# Designing a minibinder for a YlxR domain-containing protein

The target is a YlxR domain-containing protein from Actinomycetes.

Target sequence: MRTCVGCRSRAVKSELLRVVAGGAGAERALVPDLDGRLPGRGAYLHPSQGCLDQAERRRAFSRALRAEGPLDDLELRRWLAEHEDRPGRPQRPAGTDEGDTT

Starting binder sequence: PPLLRLKIEVKGKTFYASAYYDEDNDEFDIVDKNEPNPDGEVPVALGARKEKDGTYSAFFLIVRNKKTGERKLFTSNDSIKLTVLQ

The two are predicted to dock like this:
Amino acid sequence: MRTCVGCRSRAVKSELLRVVAGGAGAERALVPDLDGRLPGRGAYLHPSQGCLDQAERRRAFSRALRAEGPLDDLELRRWLAEHEDRPGRPQRPAGTDEGDTT
Amino acid sequence: PPLLRLKIEVKGKTFYASAYYDEDNDEFDIVDKNEPNPDGEVPVALGARKEKDGTYSAFFLIVRNKKTGERKLFTSNDSIKLTVLQ
């Protein structure tokens, strides 16, 4: 169980996007961690513009990630827009032979 | 730490950067050099793990369009290939 930093609702981890801070200095930005492999602190977010907006208004990412300096959310926002057009995402590849077309 | 030249391949595009590797944060600190980049896009952030064999496994890349200032994010989902050119 994890808490969405946007809406503050608890959800199973598979329903939430893990987000980390990436980059340095003025280029620090929120980066989605699709495989759970990015190092450092993570924050969890429902993959929606609404939850991103709530998190930004509260500066929730700076607190959750213990990040100093600015955190740009524009790249994450663009990424979410691309993926909101998709119904449900597969959570993990338990057999990754999705391309067997021989 | 030595300054490294990097070739970064993703989504059929190739980017170049010069950077110092920050082992504590698994990131490259990109130096704003005049590296040749094909569409006026320059790498501005690159996360990667240094492997034991001296190669790097990339997690994310952010590029910036120098004309518009717009940034674009690539993730591990995009199969980023990272090569040290030294």
């Amino acid at each position: 169980m994890r808490t969405c930093v946007g809406c503050r609702s608890r959800a199973v981890k598979s329903e939430l996007l893990r987000v980390v801070a990436g980059g340095a200095g003025a280029e620090r930005a929120l980066v989605p961690d699709l495989d759970g492999r990015l190092p450092g602190r993570g924050a969890y977010l429902h993959p929606s513009q609404g939850c991103l907006d709530q998190a930004e208004r509260r500066r929730a990412f700076s607190r959750a990630l213990r990040a100093e300096g600015p955190l740009d959310d524009l790249e994450l926002r663009r990424w979410l827009a691309e993926h909101e057009d998709r119904p449900g995402r597969p959570q993990r590849p338990a057999g990754t032979d999705e391309g067997d077309t021989t | 730490p030595p300054l490294l030249r990097l070739k970064i391949e993703v989504k059929g595009k190739t980017f170049y950067a010069s950077a110092y590797y920050d082992e504590d944060n698994d990131e490259f600190d990109i130096v704003d050099k005049n590296e040749p980049n094909p569409d006026g896009e320059v790498p501005v952030a690159l996360g990667a793990r240094k492997e034991k064999d001296g190669t790097y496994s990339a997690f994310f890349l952010i590029v910036r369009n120098k004309k518009t200032g717009e940034r674009k994010l690539f993730t591990s989902n995009d199969s980023i290939k990272l090569t040290v050119l030294q």

Every structure here is a prediction, and every change in binding is computed from those structures rather than measured.

## Strands 5 and 6

What does F60W/R71Y, on binder strands 5 and 6, do to the starting design, our first baseline? Predicted binding becomes far weaker. In the baseline, F60 rests against target G22, V31 and L38, while R71 forms salt bridges with target E27, D72 and E75 and hydrogen-bonds to the backbone of that E27. Tryptophan adds bulk and tyrosine removes a positive charge. Either could be responsible, and the design cannot be placed reliably enough to inspect its contacts.

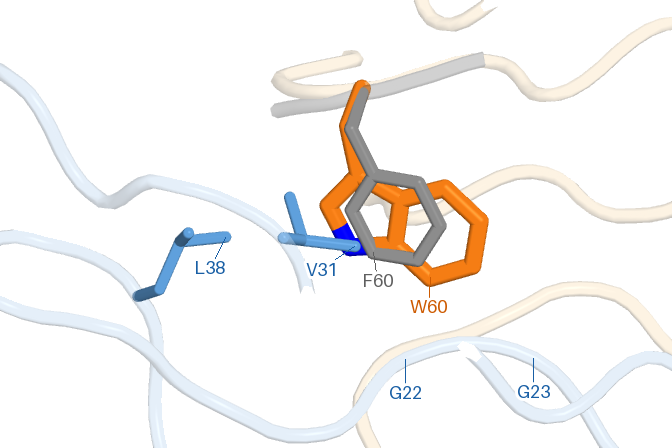
F60W is laid onto the baseline pose, with the old side chain in gray, the new one in orange, and target G22, G23, V31 and L38 in blue. These views use one predicted model apiece and draw its polar contacts as dashes; some don't hold up in repeat predictions, and the text doesn't count them.

How does R71S/S76Y fare, with serine on strand 6 and tyrosine in the following loop? It is predicted to bind far more weakly, with no dependable pose. Serine lacks the reach and charge that let R71 engage the target's acidic residues, and tyrosine replaces the small S76, which hydrogen-bonds to target D35. The two effects cannot be separated.

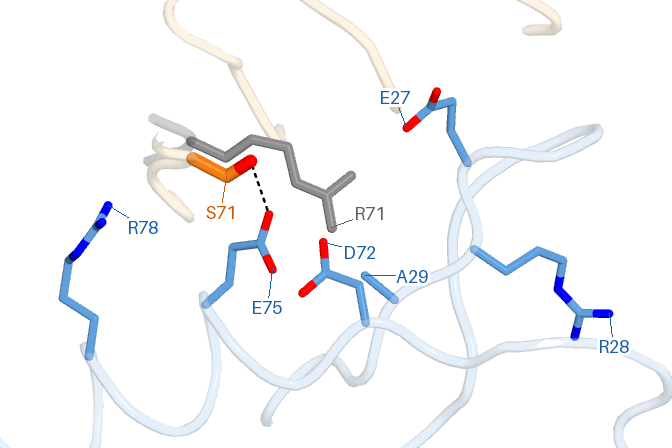
R71S is shown among target E27, R28, A29, D72, E75 and R78.

What if the serine comes with a strand 5 mutation, as I62Y/R71S? Again predicted binding is much weaker, and the binder's placement is uncertain. Binder I62 only grazes target A29, V31 and E75, but that need not mean there is room for a ring. Every design so far loses R71, which makes its charge a reasonable suspect, though each also carries another mutation.

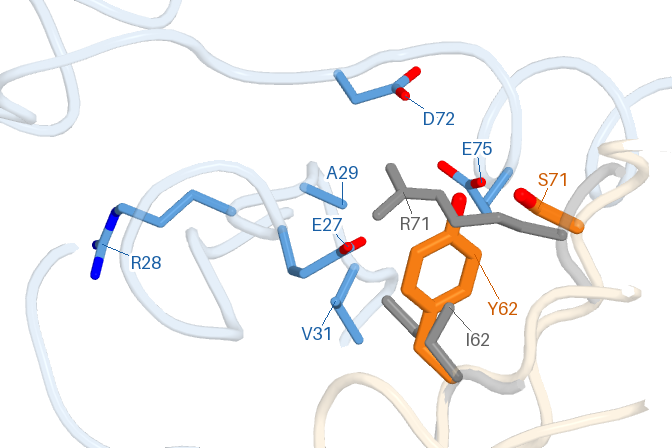
I62Y/R71S is overlaid on the baseline pose near target E27, A29, V31, D72 and E75.

## An outlying loop and the contact strands

Does reversing a charge in a binder loop, with D24K, make a difference? Predicted binding is stronger, and D24K joins the baseline. Neither aspartate nor lysine keeps a consistent contact with the target, so contacts do not explain the gain. A longer-range effect on the binder's charge balance is one possibility.

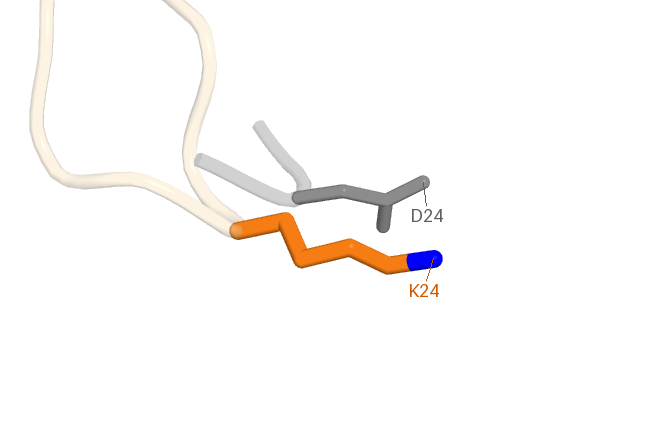
D24K is shown with no target residue close enough to be drawn.

What follows from K72Q/L73K, at neighboring positions on strand 6? Modelled binding is far weaker than in the new baseline, and no trustworthy pose emerges. Binder K72 has no regular partner on the target, whereas L73 nestles against target P32, E75 and W79. Suspicion therefore leans toward position 73, where a charge replaces a hydrophobic contact.

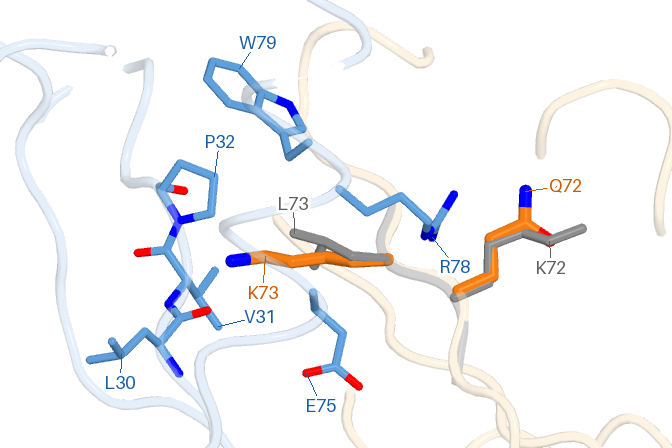
K72Q/L73K is laid onto the baseline pose beside target V31, P32, E75, R78 and W79.

How does the target take to E51W on binder strand 4? The design has weaker predicted binding. E51 forms a salt bridge with target R37, which the tryptophan only brushes. A new contact appears elsewhere, between binder T75 and target W79, but it apparently does not repay the loss of the charge pair.

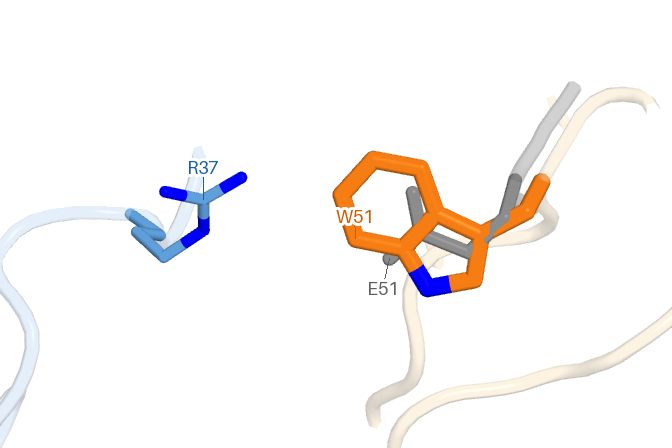
E51W is shown beside target R37.

What does L73K do by itself? It makes predicted binding far weaker, so K72Q is not needed for a loss of that size. With no reliable pose, the reason must be inferred from the leucine's surroundings. The rings of target P32 and W79 offer a largely nonpolar surface, where burying a charged amine would be costly even with target E75 nearby.

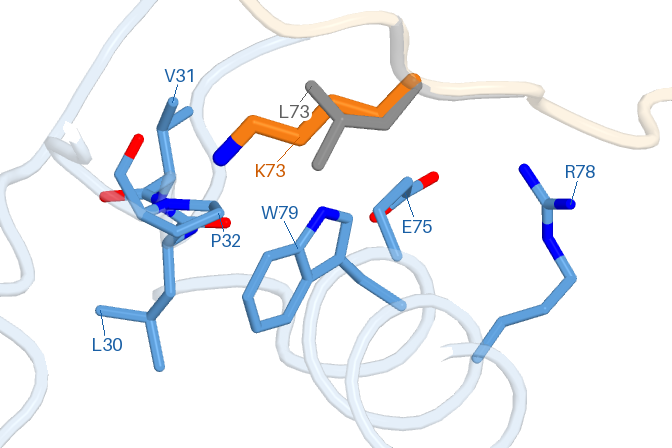
L73K is superimposed on the baseline pose with target V31, P32, E75, R78 and W79.

Where does F60V/R71N, which shortens both side chains, leave the binder? Its predicted binding is much weaker, and its position on the target is unresolved. Valine probably cannot cover target G22, V31 and L38 as the phenyl ring does, and neutral asparagine cannot replace the arginine's salt bridges. How much each mutation costs remains open.

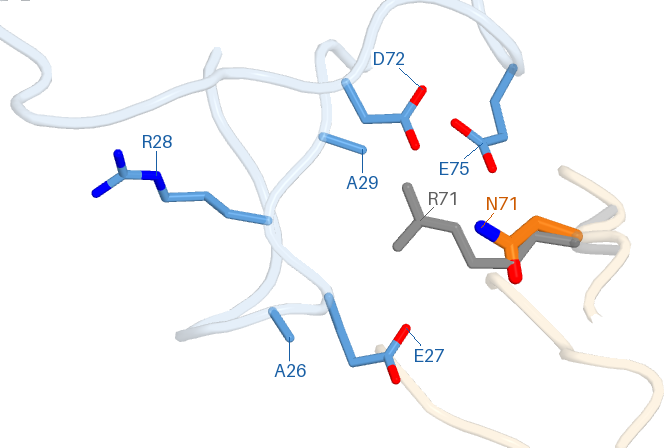
R71N is laid onto the baseline pose near target E27, R28, D72 and E75.

What about a small nonpolar side chain on strand 6, with L73A? Computed binding is far weaker here too, without a credible pose. Alanine introduces no charge, but it removes most of the carbon that leucine presses against target P32, E75 and W79. This suggests that position 73 must fill the space as well as be hydrophobic.

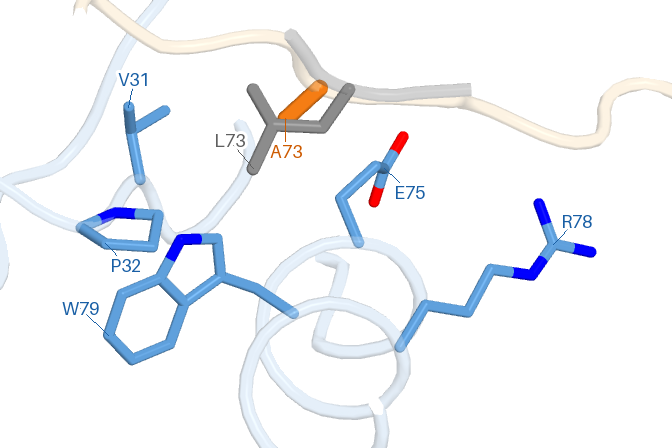
L73A is shown with target V31, P32, E75, R78 and W79.

How does F60Y/N77K compare, altering strand 5 and the loop after strand 6? Predicted binding is about the same, and the baseline stays. Y60 keeps the ring contacts with target G22, V31 and L38 and adds a hydrogen bond to the backbone of target G23. Binder E27 loses its own bond to that backbone, so this may be merely an exchange. K77 retains the contact with target L34 and also reaches target H83, with no net gain for the pair.

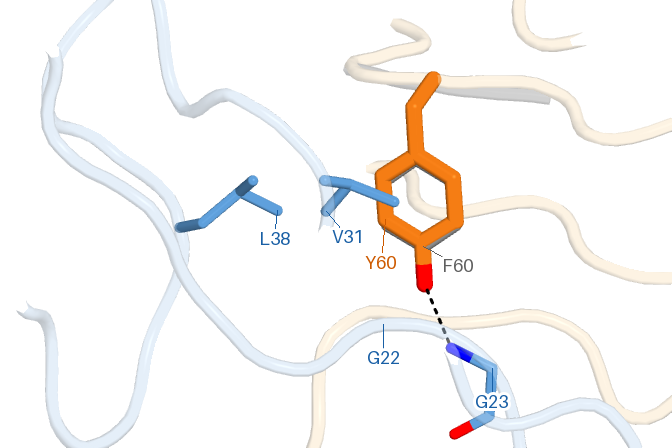
F60Y is shown against target G22, G23, V31 and L38.

## Around target R37

What happens with R49V/F59L, on binder strands 4 and 5? Predicted binding is far stronger, and both mutations enter the baseline alongside D24K. R49 hydrogen-bonds to the backbone of target R37 but also brings two positive charges close together. V49 lies against that arginine with no charge, which plausibly relieves repulsion. L59 keeps the phenylalanine's contacts with target R37 and L38. Farther away, binder L73 now meets target V31, and binder T75 meets target P32 and W79, hinting at a closer overall fit. The credit belongs to the pair.

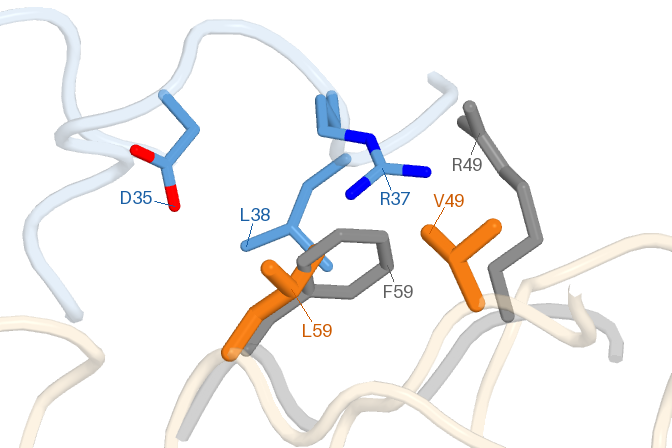
R49V/F59L is shown with target D35, R37 and L38.

Which way does L59F/T75S go, restoring the ring on strand 5 and trimming a methyl group on strand 6? It weakens predicted binding. F59 touches target D35 as well as R37 and L38. S75 contacts and hydrogen-bonds to target W79, but lacks the threonine's contacts with target P32 and L34. That lost packing could explain the result, although the larger side chain at 59 may contribute.

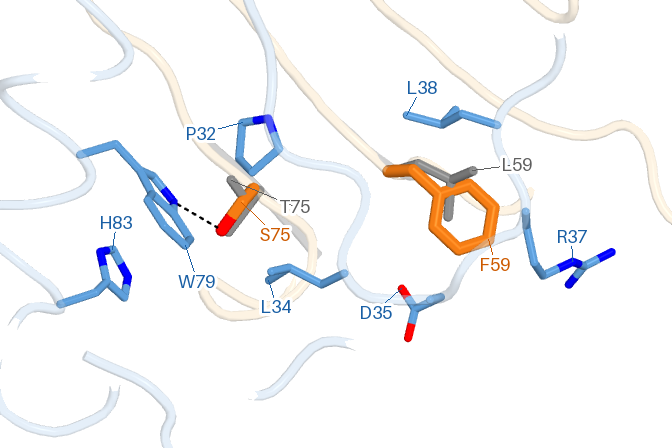
L59F/T75S is shown among target P32, L34, D35, R37, L38 and W79.

What is the effect of histidine on strand 4, as E51H? The model gives weaker binding. The salt bridge to target R37 gives way to a glancing contact, and binder T75 loses touch with target P32. Histidine is much smaller than tryptophan and usually neutral, so the two results at position 51 point to the missing negative charge as their shared problem.

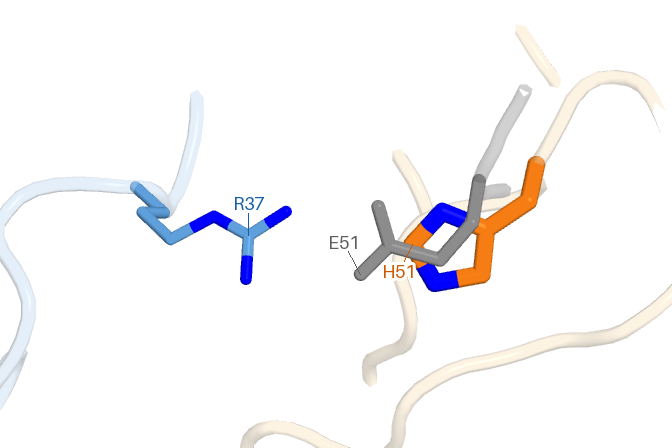
E51H is shown next to target R37.

## Strand 6 and the target helix

What comes of neutralizing a glutamate on strand 6 with E70Q? Predicted binding is essentially unchanged, and the baseline keeps E70. Its salt bridge with target R78 disappears, and glutamine finds no lasting partner. Unlike the pairing at position 51, this one seems dispensable, perhaps because water competes well for these charges.

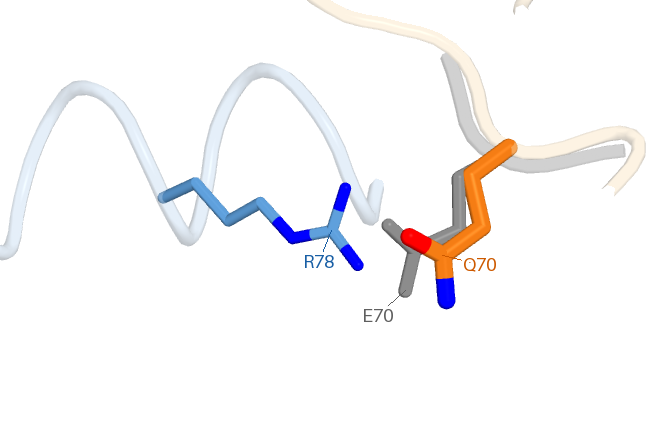
E70Q is shown beside target R78.

How does an aromatic ring do on the same strand, with L73F? Much weaker binding is predicted. F73 still contacts target V31, P32 and E75, but it loses target W79. Other contacts also go: binder E27 with target G22, binder E70 with target R78, and the packing of binder R71 against target E75. The rigid ring may fit poorly enough to shift the binder, so hydrophobicity alone appears insufficient.

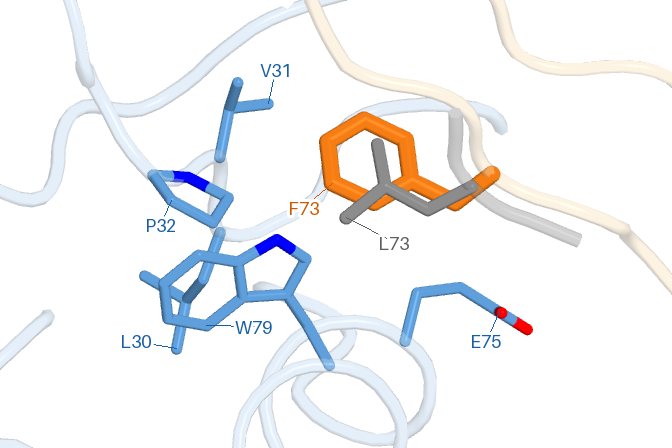
L73F is shown with target L30, V31, P32, E75 and W79.

And what of D26R/L73I, which pairs a charge reversal on strand 3 with an isomer of leucine? Predicted binding grows stronger, and both mutations are carried forward. I73 preserves the contacts with target V31, P32, E75 and W79. R26 stays against target P39 and adds a hydrogen bond to the backbone of target R37, despite their like charges. Along the target helix, binder K72 gains a salt bridge with E82, and binder T75 a hydrogen bond to W79. Either mutation could drive the gain, but a positive charge near target R37 is evidently tolerable in some placements.

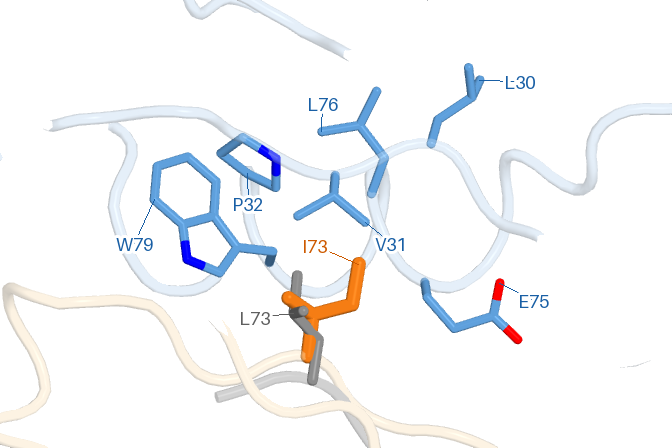
L73I is shown among target V31, P32, E75, L76 and W79.

## Strands 4 and 5

What results from L59Y/F60Q, at adjacent positions on strand 5? Predicted binding is far weaker, and the complex cannot be modelled with confidence. In the baseline, L59 lies against target D35, R37 and L38, and F60 against target G22, V31 and L38. Glutamine removes a ring from a mostly nonpolar patch, while tyrosine may crowd position 59. Neither is tested alone.

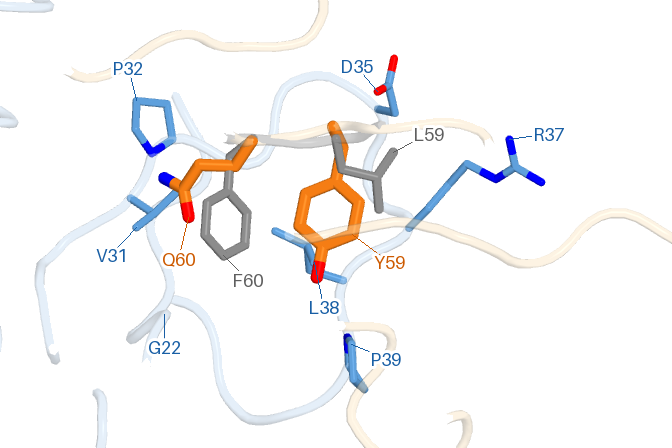
L59Y/F60Q is overlaid on the baseline pose with target G22, V31, D35, R37 and L38.

Does shortening a strand 5 side chain by one carbon, with I62V, matter? Computed binding stays about level, and I62 remains in the baseline. Isoleucine now sits against target V31, which valine hardly reaches, and in the valine design binder F60 also loses target G22. These contacts seem to contribute little by themselves.

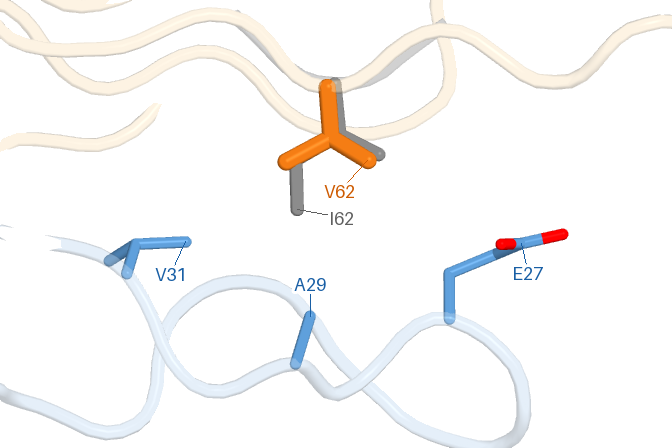
I62V is shown near target E27, A29 and V31.

How does the binder respond to V44A on strand 4? There is no appreciable change in predicted binding, and the mutation is not kept. Alanine contacts target E27 just as valine does, suggesting that the extra methyl groups add little.

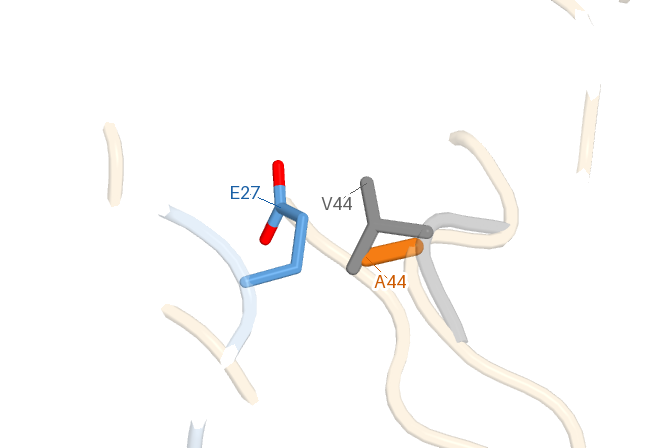
V44A is shown beside target E27.

## The whole interface

The best design overall carries D24K/D26R/R49V/F59L/L73I. It has a confidently modelled interface and is predicted to bind far more strongly than the starting design.

Its sequence is: PPLLRLKIEVKGKTFYASAYYDEKNREFDIVDKNEPNPDGEVPVALGAVKEKDGTYSALFLIVRNKKTGERKIFTSNDSIKLTVLQ

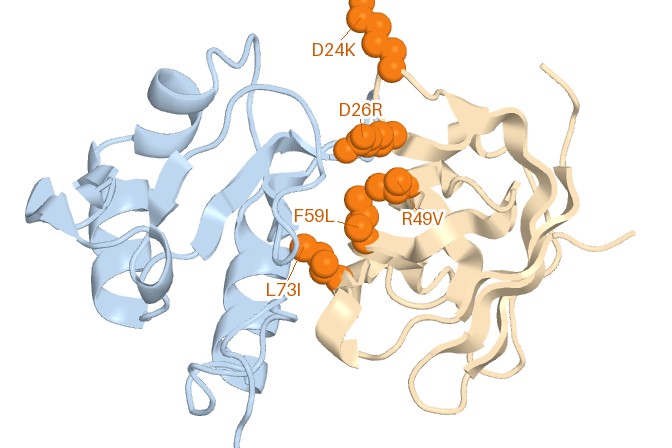
The final complex is shown with the target in pale blue, the binder in pale orange, and the side chains that differ from the start as orange spheres.

The predictions favor a hydrophobic center of the proper shape. The clearest requirement is at binder position 73, where leucine or isoleucine fits against target V31, P32, E75 and W79, and alanine, lysine and phenylalanine should be avoided. At position 60 they favor phenylalanine or tyrosine over target V31 and L38, and at 75 threonine beside target P32 and W79, though this evidence comes from paired mutations.

Around that center, they favor well-placed charges. Keep binder E51 opposite target R37, and keep binder R71 facing target E27, D72 and E75, since every design without it, always a double mutant, has far weaker predicted binding. Near target R37, binder V49 with L59 is preferred to arginine with phenylalanine. Binder R26 is favored together with I73, and K24 helps without a steady contact. Positions 44, 62 and 70 accept the mild changes tried, while the predictions warn against resizing the central hydrophobic side chains or removing the charges at 51 and 71.